Engineer: A tryptophan on one of the target's helices marks this site, beside a stretch of sheet. The target is a respiratory-chain NADH dehydrogenase subunit from Campylobacterales, or possibly one domain of it.

Target sequence: MKIEEIIQPLQASLQYAYELKEDSDSYGNKLLWLKLDDKRDVINVARVVANLGGRCVTATAYKTDDGHVIIYHLDVDGIIINMEAHTTDSIIDSITPLLPSADWAEREFREMYGIEPIGHPHNERLFLDESIMKGVLNRYIPLSKMMLGVSESDILWERVEKENKA

Starting minibinder, 70 residues: GEEEIYRLLRRFAYEVKNRPRSELIRIYREYKIELHRLIRENPGLSNAFIIPALEFLLFTFLYYYYIKKR

Here is the predicted structure of the unmutated complex.
């Protein structure tokens, strides 16, 4: 499938403003970066992806100072679509009814961040014990700390090693 | 238990560092699933271990996918 056969229906489906960028990795594999101005467009994109026979591979979420970022990592014929949405009220319309492959990813960010996927067919915890509160990763992480990921990782493992010896 | 999770996270870091950006999504998914399984199978793990492990996976993915390889 040519990338234009994906881009055209995506652009036609969007109701709100967006930024769309084509990219490639060092092996020539193609990626799309789609940043939505309004999270309600996730449903419109999911419908296009489903109609093209695509799937949701996973999602990434993290806390910002005024809400959360959610990035759905979608795949159509080997082309990755990174669909970025923002929420300020900890809710997002579930894409799982249109793309069942998103099931696990949406339950994950519900459990980790307390982001509710409205209309998701499953409500049970995925992996954390029920005694652990939802939103355990709900802390603000500045981009500057993310850029030091390797250093932060070493610090985190020092902490883990201390706890193992206690 | 904890040793298995430590080995998983080290392997993850090695893979995300060395693989093309387009493969990182599949790798991230696979390692998230395995980490969740290990946490669930080891109910005696403390939050002081679980939280840094989850953060390590997230931070390492974000750094390579969004910053280093962008």
């Amino acid at each position: 499938m040519k990338i234009e056969e994906i881009i055209q229906p995506l652009q036609a489906s969007l109701q709100y403003a967006y930024e769309l960028k084509e990219d490639s990795d060092s092996y020539g594999n193609k990626l799309l970066w789609l940043k939505l101005d309004d999270k309600r467009d996730v449903i419109n994109v999911a419908r296009v992806v489903a109609n093209l026979g695509g799937r949701c591979v996973t999602a990434t979420a993290y806390k910002t100072d005024d809400g959360h970022v959610i990035i759905y990592h979608l795949d159509v014929d080997g082309i990755i679509i990174n669909m970025e949405a923002h929420t300020t009220d900890s809710i997002i319309d579930s894409i799982t009814p249109l793309l069942p492959s998103a099931d696990w990813a949406e339950r994950e960010f519900r459990e980790m961040y307390g982001i509710e996927p409205i209309g998701h067919p499953h409500n049970e915890r995925l992996f954390l014990d029920e005694s652990i509160m939802k939103g355990v990763l709900n802390r603000y992480i500045p981009l500057s700390k993310m850029m030091l990921g390797v250093s932060e990782s070493d610090i985190l493992w020092e902490r883990v090693e201390k706890e193992n010896k206690a | 238990g904890e040793e298995e999770i430590y080995r998983l996270l080290r392997r993850f870091a090695y893979e995300v560092k060395n693989r093309p950006r387009s493969e990182l999504i599949r790798i991230y998914r696979e390692y998230k699933i395995e980490l969740h399984r290990l946490i669930r199978e080891n109910p005696g793990l403390s939050n002081a271990f679980i939280i840094p492990a989850l953060e390590f996976l997230l931070f390492t993915f974000l750094y390579y996918y969004y910053i280093k390889k962008r």

Analyst: The binder's second helix runs from that sheet to the tryptophan, target Trp104, while its third helix meets the sheet and nearby loops and helices. All structures and outcomes here are a model's predictions, not measurements, and real binding may differ.

Engineer: What is your best estimate: does I25A strengthen, weaken or preserve binding?

Analyst: It weakens it greatly, by this estimate. Binder Ile25, in the second helix, rests against Val57 and His73 of the target's sheet. With alanine, no reliable binding arrangement emerges. A lone methyl group probably leaves too much of that space unfilled.

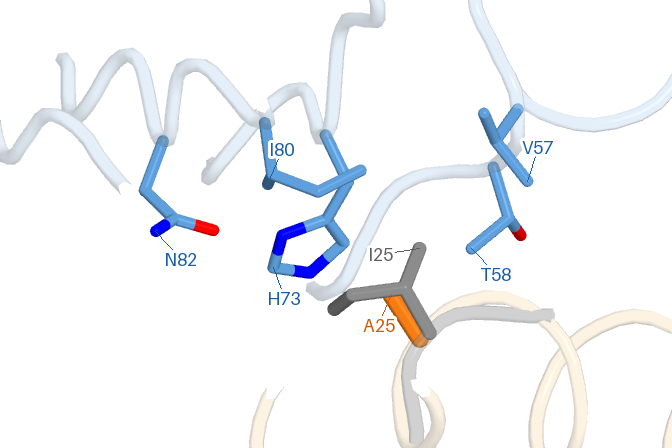
I25A overlaid on the parent's pose, with the old side chain gray, the new one orange, and target residues including Val57 and His73 blue. The close-ups each come from a single predicted structure, whose polar contacts are dashed; the text goes by what most predictions agree on, which may be fewer bonds.

Engineer: Before I order S22D, R26A and Y64L together, do they hurt binding?

Analyst: Yes, predicted binding suffers badly, and the candidate cannot be placed with confidence. In the parent sequence, Arg26 and Tyr64 make no lasting contact, but Ser22 hydrogen-bonds to target Asp25 and Asn29. A new aspartate might repel target Asp25, though these three substitutions cannot be separated.

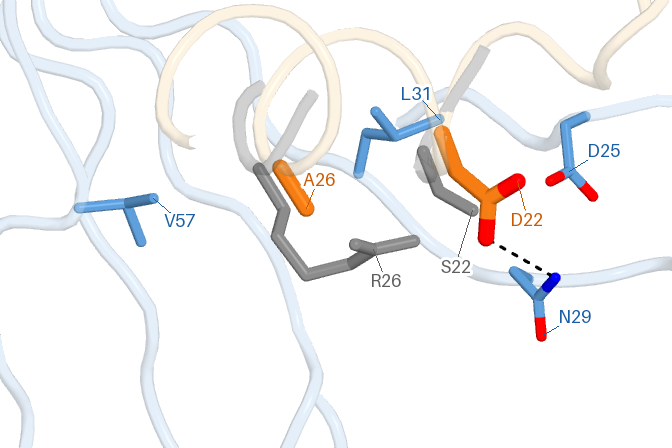
S22D and R26A with target Asp25, Asn29, Leu31 and Val57.

Engineer: Verdict on Y65R?

Analyst: Strongly detrimental, as modelled. Binder Tyr65, in the third helix, lies against target Leu31, Trp33 and Asn82 and hydrogen-bonds to the last. Arginine yields no convincing complex, plausibly because it brings a flexible, charged side chain to a largely nonpolar patch.

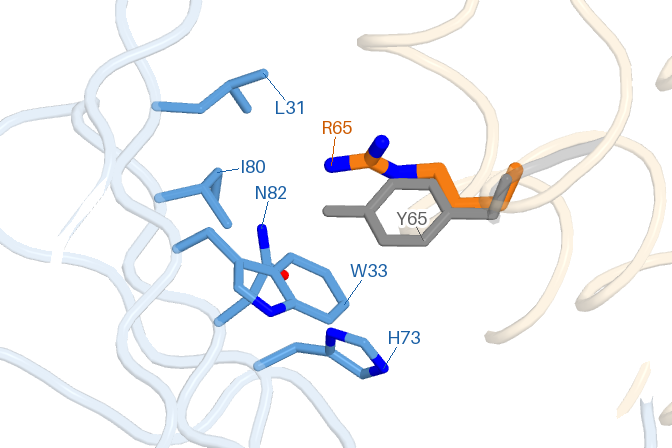
Y65R with target Leu31, Trp33 and Asn82.

Engineer: Classify binding after Y28H as increased, decreased or unchanged.

Analyst: Decreased, in the prediction. Binder Tyr28 only grazes the target strand at Thr58, Ala59 and Thr60, and histidine grazes just Thr60. The larger ring may cover the strand better, but such light contacts explain little.

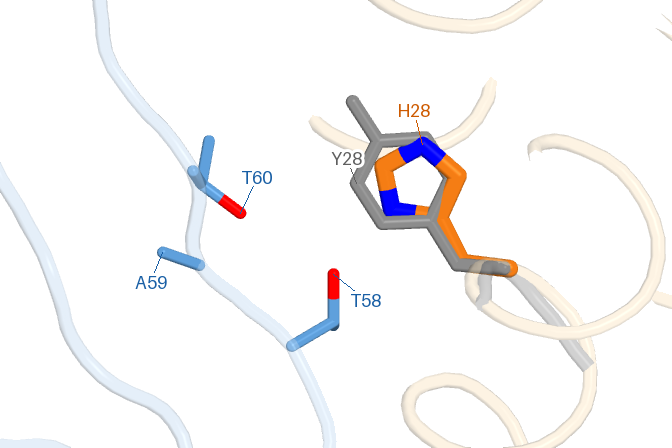
Y28H beside target Thr58, Ala59 and Thr60.

Engineer: Would you expect S22R, K32R and P52I together to strengthen, weaken or preserve binding?

Analyst: Weaken it severely, by this estimate, with no dependable pose left. Binder Pro52 only skims the target, but Lys32 hydrogen-bonds to target Thr58 and the Ala59 backbone, leans on Trp104 and forms a salt bridge with Glu108. Arginine keeps the charge, yet its broad tip may not fit. Losing binder Ser22's hydrogen bonds could matter just as much.

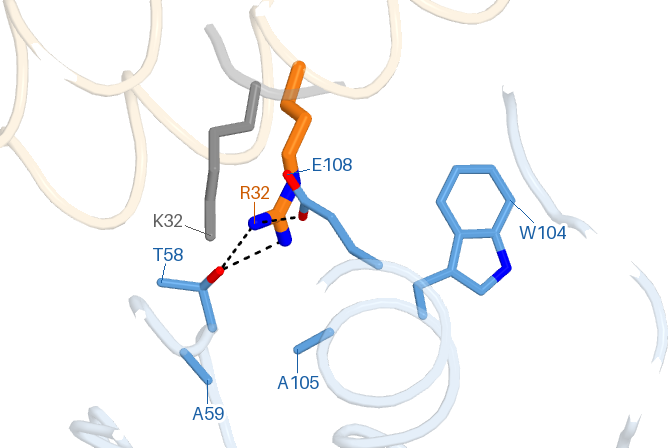
K32R among target Thr58, Ala59, Trp104 and Glu108.

Engineer: Before E2N, A48T and Y65L go on the order sheet, does that combination hurt?

Analyst: Yes, expected binding falls sharply. Binder positions 2 and 48 are marginal to the interface before and after. Leu65 still reaches target Trp33 but loses Leu31 and Asn82, hydrogen bond included. Binder Lys32 also parts from target Trp104, and binder Tyr66 from target Ile71. Hydrophobicity alone may be insufficient at position 65, although the other substitutions could contribute.

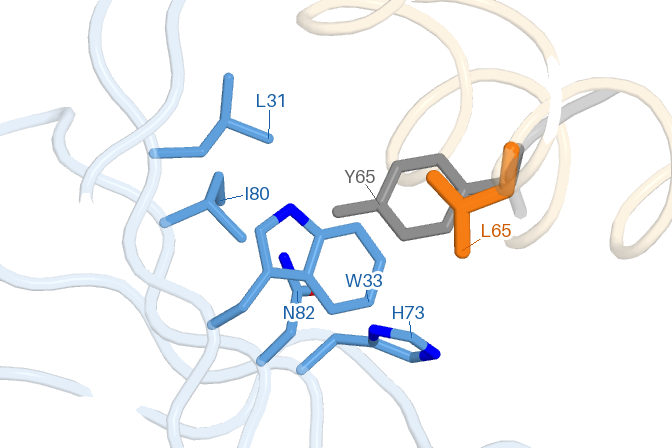
Y65L with target Leu31, Trp33 and Asn82.

Engineer: Your verdict on E55Q?

Analyst: Beneficial, in the model. Binder Glu55, in the third helix, touches target Leu137 and forms a salt bridge with Arg139. Glutamine gives up the bridge, keeps Leu137 and adds target Tyr140 and Ile141. Binder Ile39 now meets target Phe127, and binder Ile50 and Ile51 meet target Leu128. A neutral amide is probably easier to tuck against this loop than a charge. The candidate becomes the parent sequence.

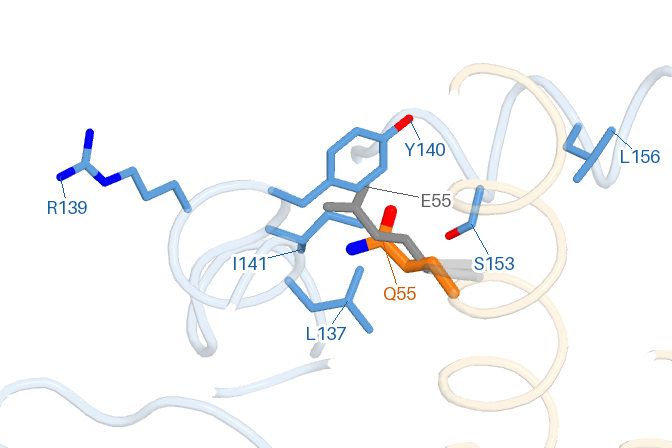
E55Q with target Leu137, Arg139, Tyr140 and Ile141.

Engineer: With N47S, L54W and F59L, is binding increased, decreased or unchanged?

Analyst: Greatly decreased, as computed, and no credible complex forms. All three positions sit in the third helix and touch the target in the parent sequence: Asn47 at target Leu128 and Ile132, Leu54 at target Met112 and Phe127, and Phe59 at target Ile141, Met146 and Ser153. Tryptophan may crowd its site, or the two smaller residues may leave gaps.

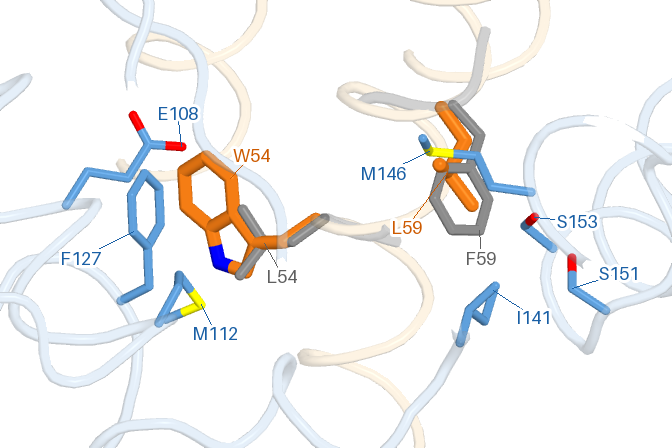
F59L and L54W overlaid on the parent's pose, with target Met112, Phe127, Ile141 and Met146.

Engineer: Your best estimate for I25P: stronger, weaker or preserved binding?

Analyst: Far weaker, by this estimate, with no trustworthy placement. Like alanine, proline probably cannot replace isoleucine's packing against target Val57 and His73. It also lacks a backbone amide hydrogen and may distort the binder's helix.

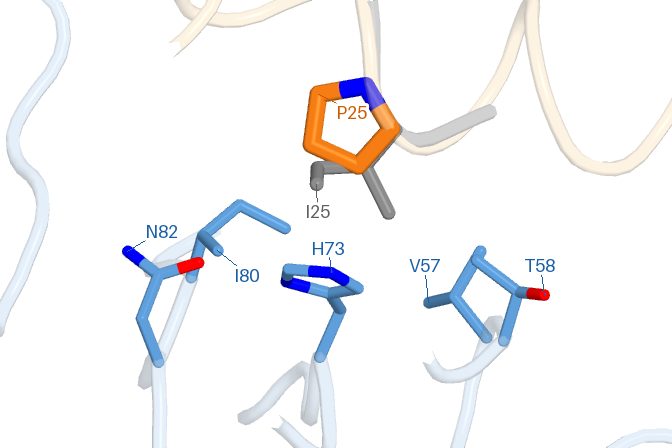
I25P overlaid on the parent's pose, near target Val57 and His73.

Engineer: Before I order R10K, P52E and Y66F, does that set hurt binding?

Analyst: No, it is predicted to be essentially neutral. Binder position 10 trades target Val160 and Asn164 for Trp157, and position 52 stays off the interface. Binder Phe66 keeps the tyrosine's contact with target Trp33 and adds Ile71, suggesting that the hydroxyl is dispensable here. The parent sequence stays as it is.

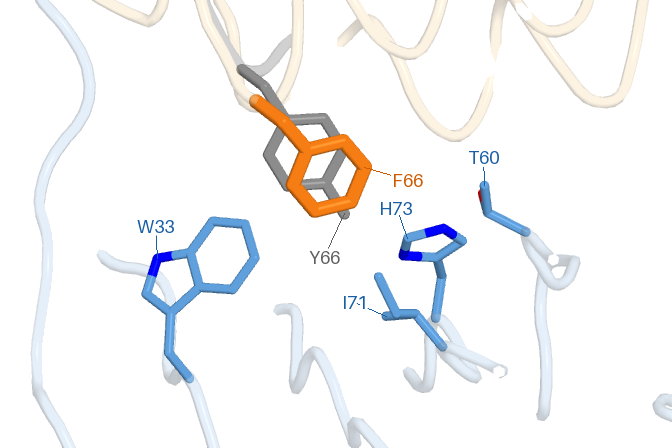
Y66F with target Trp33, Thr60, Ile71 and His73.

Engineer: Verdict on I33E?

Analyst: Detrimental, in the prediction. Both side chains lie against target Trp104, but a carboxylate is probably a poorer partner for that ring than isoleucine's hydrocarbon. Binder His36, Ile39 and Ile50 also lose their respective contacts with target Leu126, Phe127 and Leu128.

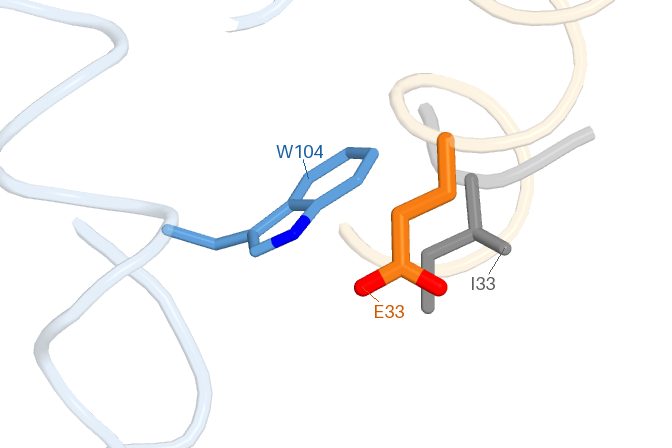
I33E beside target Trp104.

Engineer: Classify the effect of N47P, P52A and F56Y on binding.

Analyst: Increased, as modelled, so all three join the parent sequence. Their own contacts do not explain it: binder position 47 lets go of target Leu128 and Ile132, position 56 leaves target Leu156, and position 52 remains free. The binder shifts, however. Its His36 gains a hydrogen bond to target Glu108 and packing against Met112, and its Leu54 reaches target Leu137, while some contacts along target Leu126 to Leu128 disappear. The new seating may account for the gain, but no single substitution can take credit.

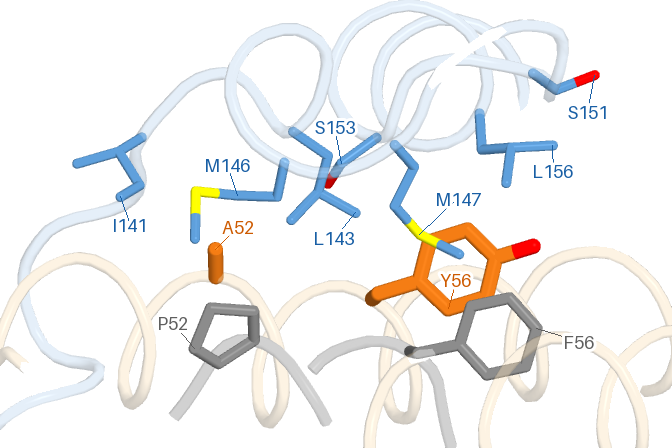
F56Y and P52A with target Ile141, Met146, Ser153 and Leu156.

Engineer: Do you estimate that Y56I strengthens, weakens or preserves binding?

Analyst: Preserves it, by this estimate. Binder Tyr56 has no steady partner, whereas isoleucine reaches target Met146 and Trp157. The pose moves, bringing binder Tyr6 and Leu9 against that tryptophan too. Extra contacts evidently need not improve a design, and the parent sequence keeps Tyr56.

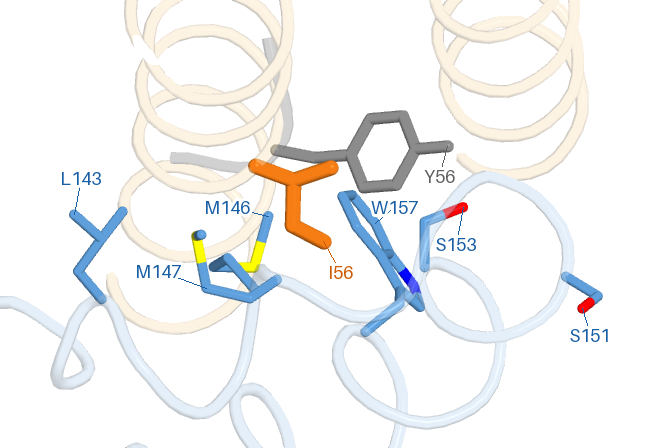
Y56I with target Met146, Ser153 and Trp157.

Engineer: Before I put K32S, I33L and A52E on the order sheet, do they hurt?

Analyst: Yes, computed binding suffers heavily. Binder Ser32 hydrogen-bonds to target Glu108 but lacks lysine's salt bridge and its contacts with target Thr58, Ala59 and Trp104. Binder Leu33 still meets Trp104, and Glu52 merely brushes target Arg159. Losing the lysine's link between strand and helix seems the likeliest cause, though this candidate does not isolate it.

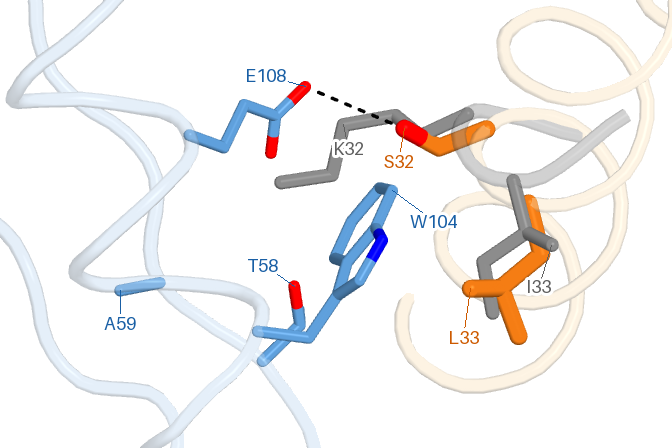
K32S and I33L with target Thr58, Ala59, Trp104 and Glu108.

Engineer: Verdict on H36R, L54P and Q55E together?

Analyst: Detrimental, as predicted. Binder Arg36 keeps target Trp104 and Phe127 but exchanges Glu108 and Met112 for Leu126, bonding to its backbone. Binder Pro54 keeps target Met112, swaps Leu137 for Phe127 and may strain its own helix. Binder Glu55 touches target Leu137 instead of Tyr140 and Ile141. The pose also shifts, and binder Lys32 loses target Ala59 and Trp104, so several causes are possible.

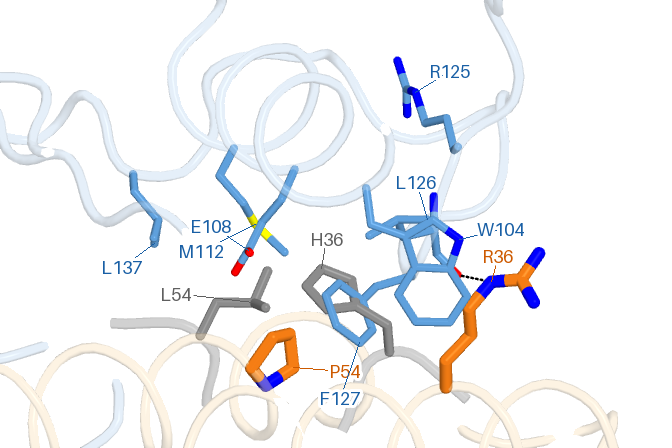
H36R and L54P with target Trp104, Glu108, Met112, Leu126 and Phe127.

Engineer: Is binding increased, decreased or unchanged by R21G, Y28F and R29N?

Analyst: Sharply decreased, in the model. Binder Gly21 loses arginine's salt bridge to target Asp23 and its packing against Trp33. Binder Phe28 settles onto target Thr58, and Asn29 retains target Val57 and Thr58 while removing a positive charge near target Arg55. The binder moves, breaking hydrogen bonds to target Glu108 and Ser26. Glycine, which also tends to destabilize helices, is a plausible but unproven cause.

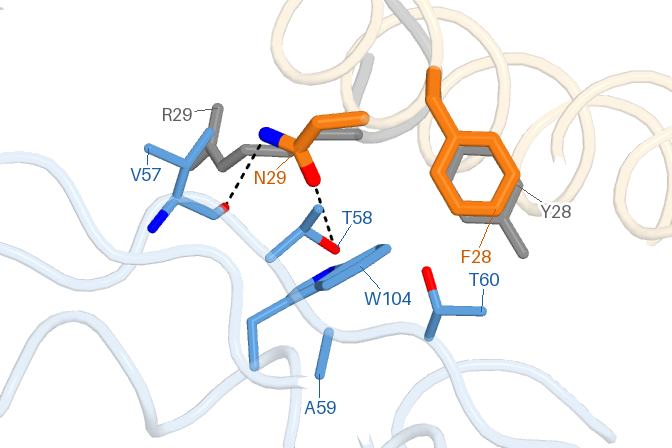
R29N and Y28F with target Val57, Thr58, Ala59 and Thr60.

Engineer: What is your estimate for A52E, Q55E and Y56F: do they strengthen, weaken or preserve binding?

Analyst: They weaken it greatly, by this estimate. Binder Glu52 just grazes target Leu156, and Phe56 gains target Leu156, Trp157 and Val160. Binder Glu55 restores the salt bridge to target Arg139 but forfeits Tyr140 and Ile141, while binder His36 loses target Met112. That fits a preference for glutamine at 55, though the contacts do not clearly explain so large a drop.

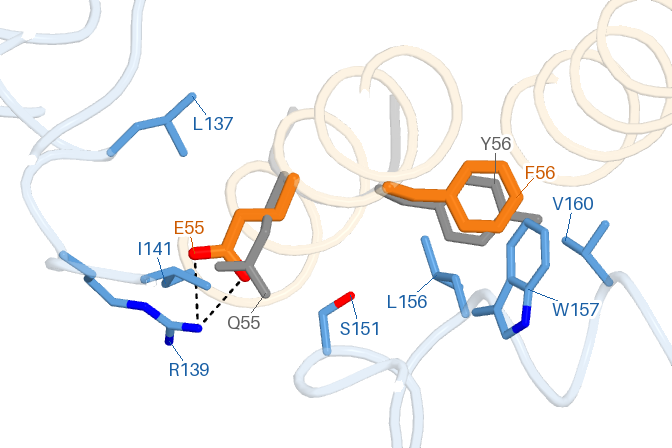
Q55E and Y56F with target Leu137, Arg139, Leu156 and Trp157.

Engineer: Which design comes out best overall?

Analyst: The one carrying N47P, P52A, E55Q and F56Y. It is predicted to bind far better than the starting design, with a confidently modelled interface.

Final sequence: GEEEIYRLLRRFAYEVKNRPRSELIRIYREYKIELHRLIRENPGLSPAFIIAALQYLLFTFLYYYYIKKR

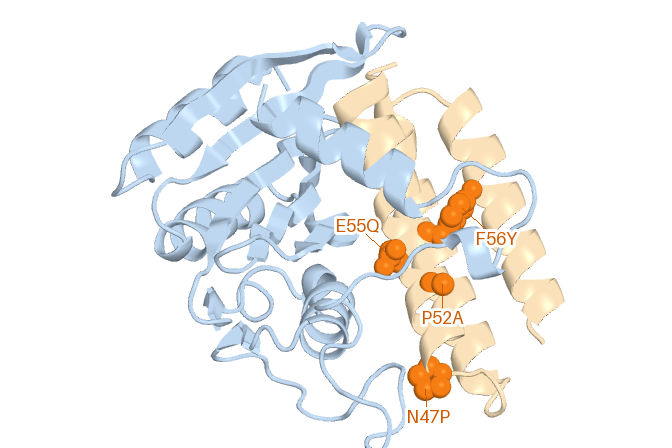
The final complex, with the target pale blue, the binder pale orange and side chains that differ from the start as orange spheres.

Engineer: So what does this target want from a binder?

Analyst: Along the sheet, the predictions favor a substantial aliphatic side chain at binder position 25, against target Val57 and His73. At 65 they favor tyrosine, which can both cover target Leu31 and Trp33 and hydrogen-bond to Asn82. Tyrosine also beats histidine at 28. Around target Trp104, they favor a nonpolar residue at binder position 33, and beside target Tyr140 and Ile141, neutral glutamine at 55.

Less certainly, because the evidence comes from combined substitutions, they favor keeping binder Arg21 and Ser22 for target Asp23 and Asp25, binder Lys32 and His36 around target Trp104 and Glu108, and binder Leu54 against target Met112. Binder positions 56 and 66 appear to allow some variation.

The predictions argue against alanine or proline at 25, glutamate at 33 or 55, and losing the ring at 65. At position 55, even a salt bridge appears to be worth less than a neutral side chain lying against the target's loop.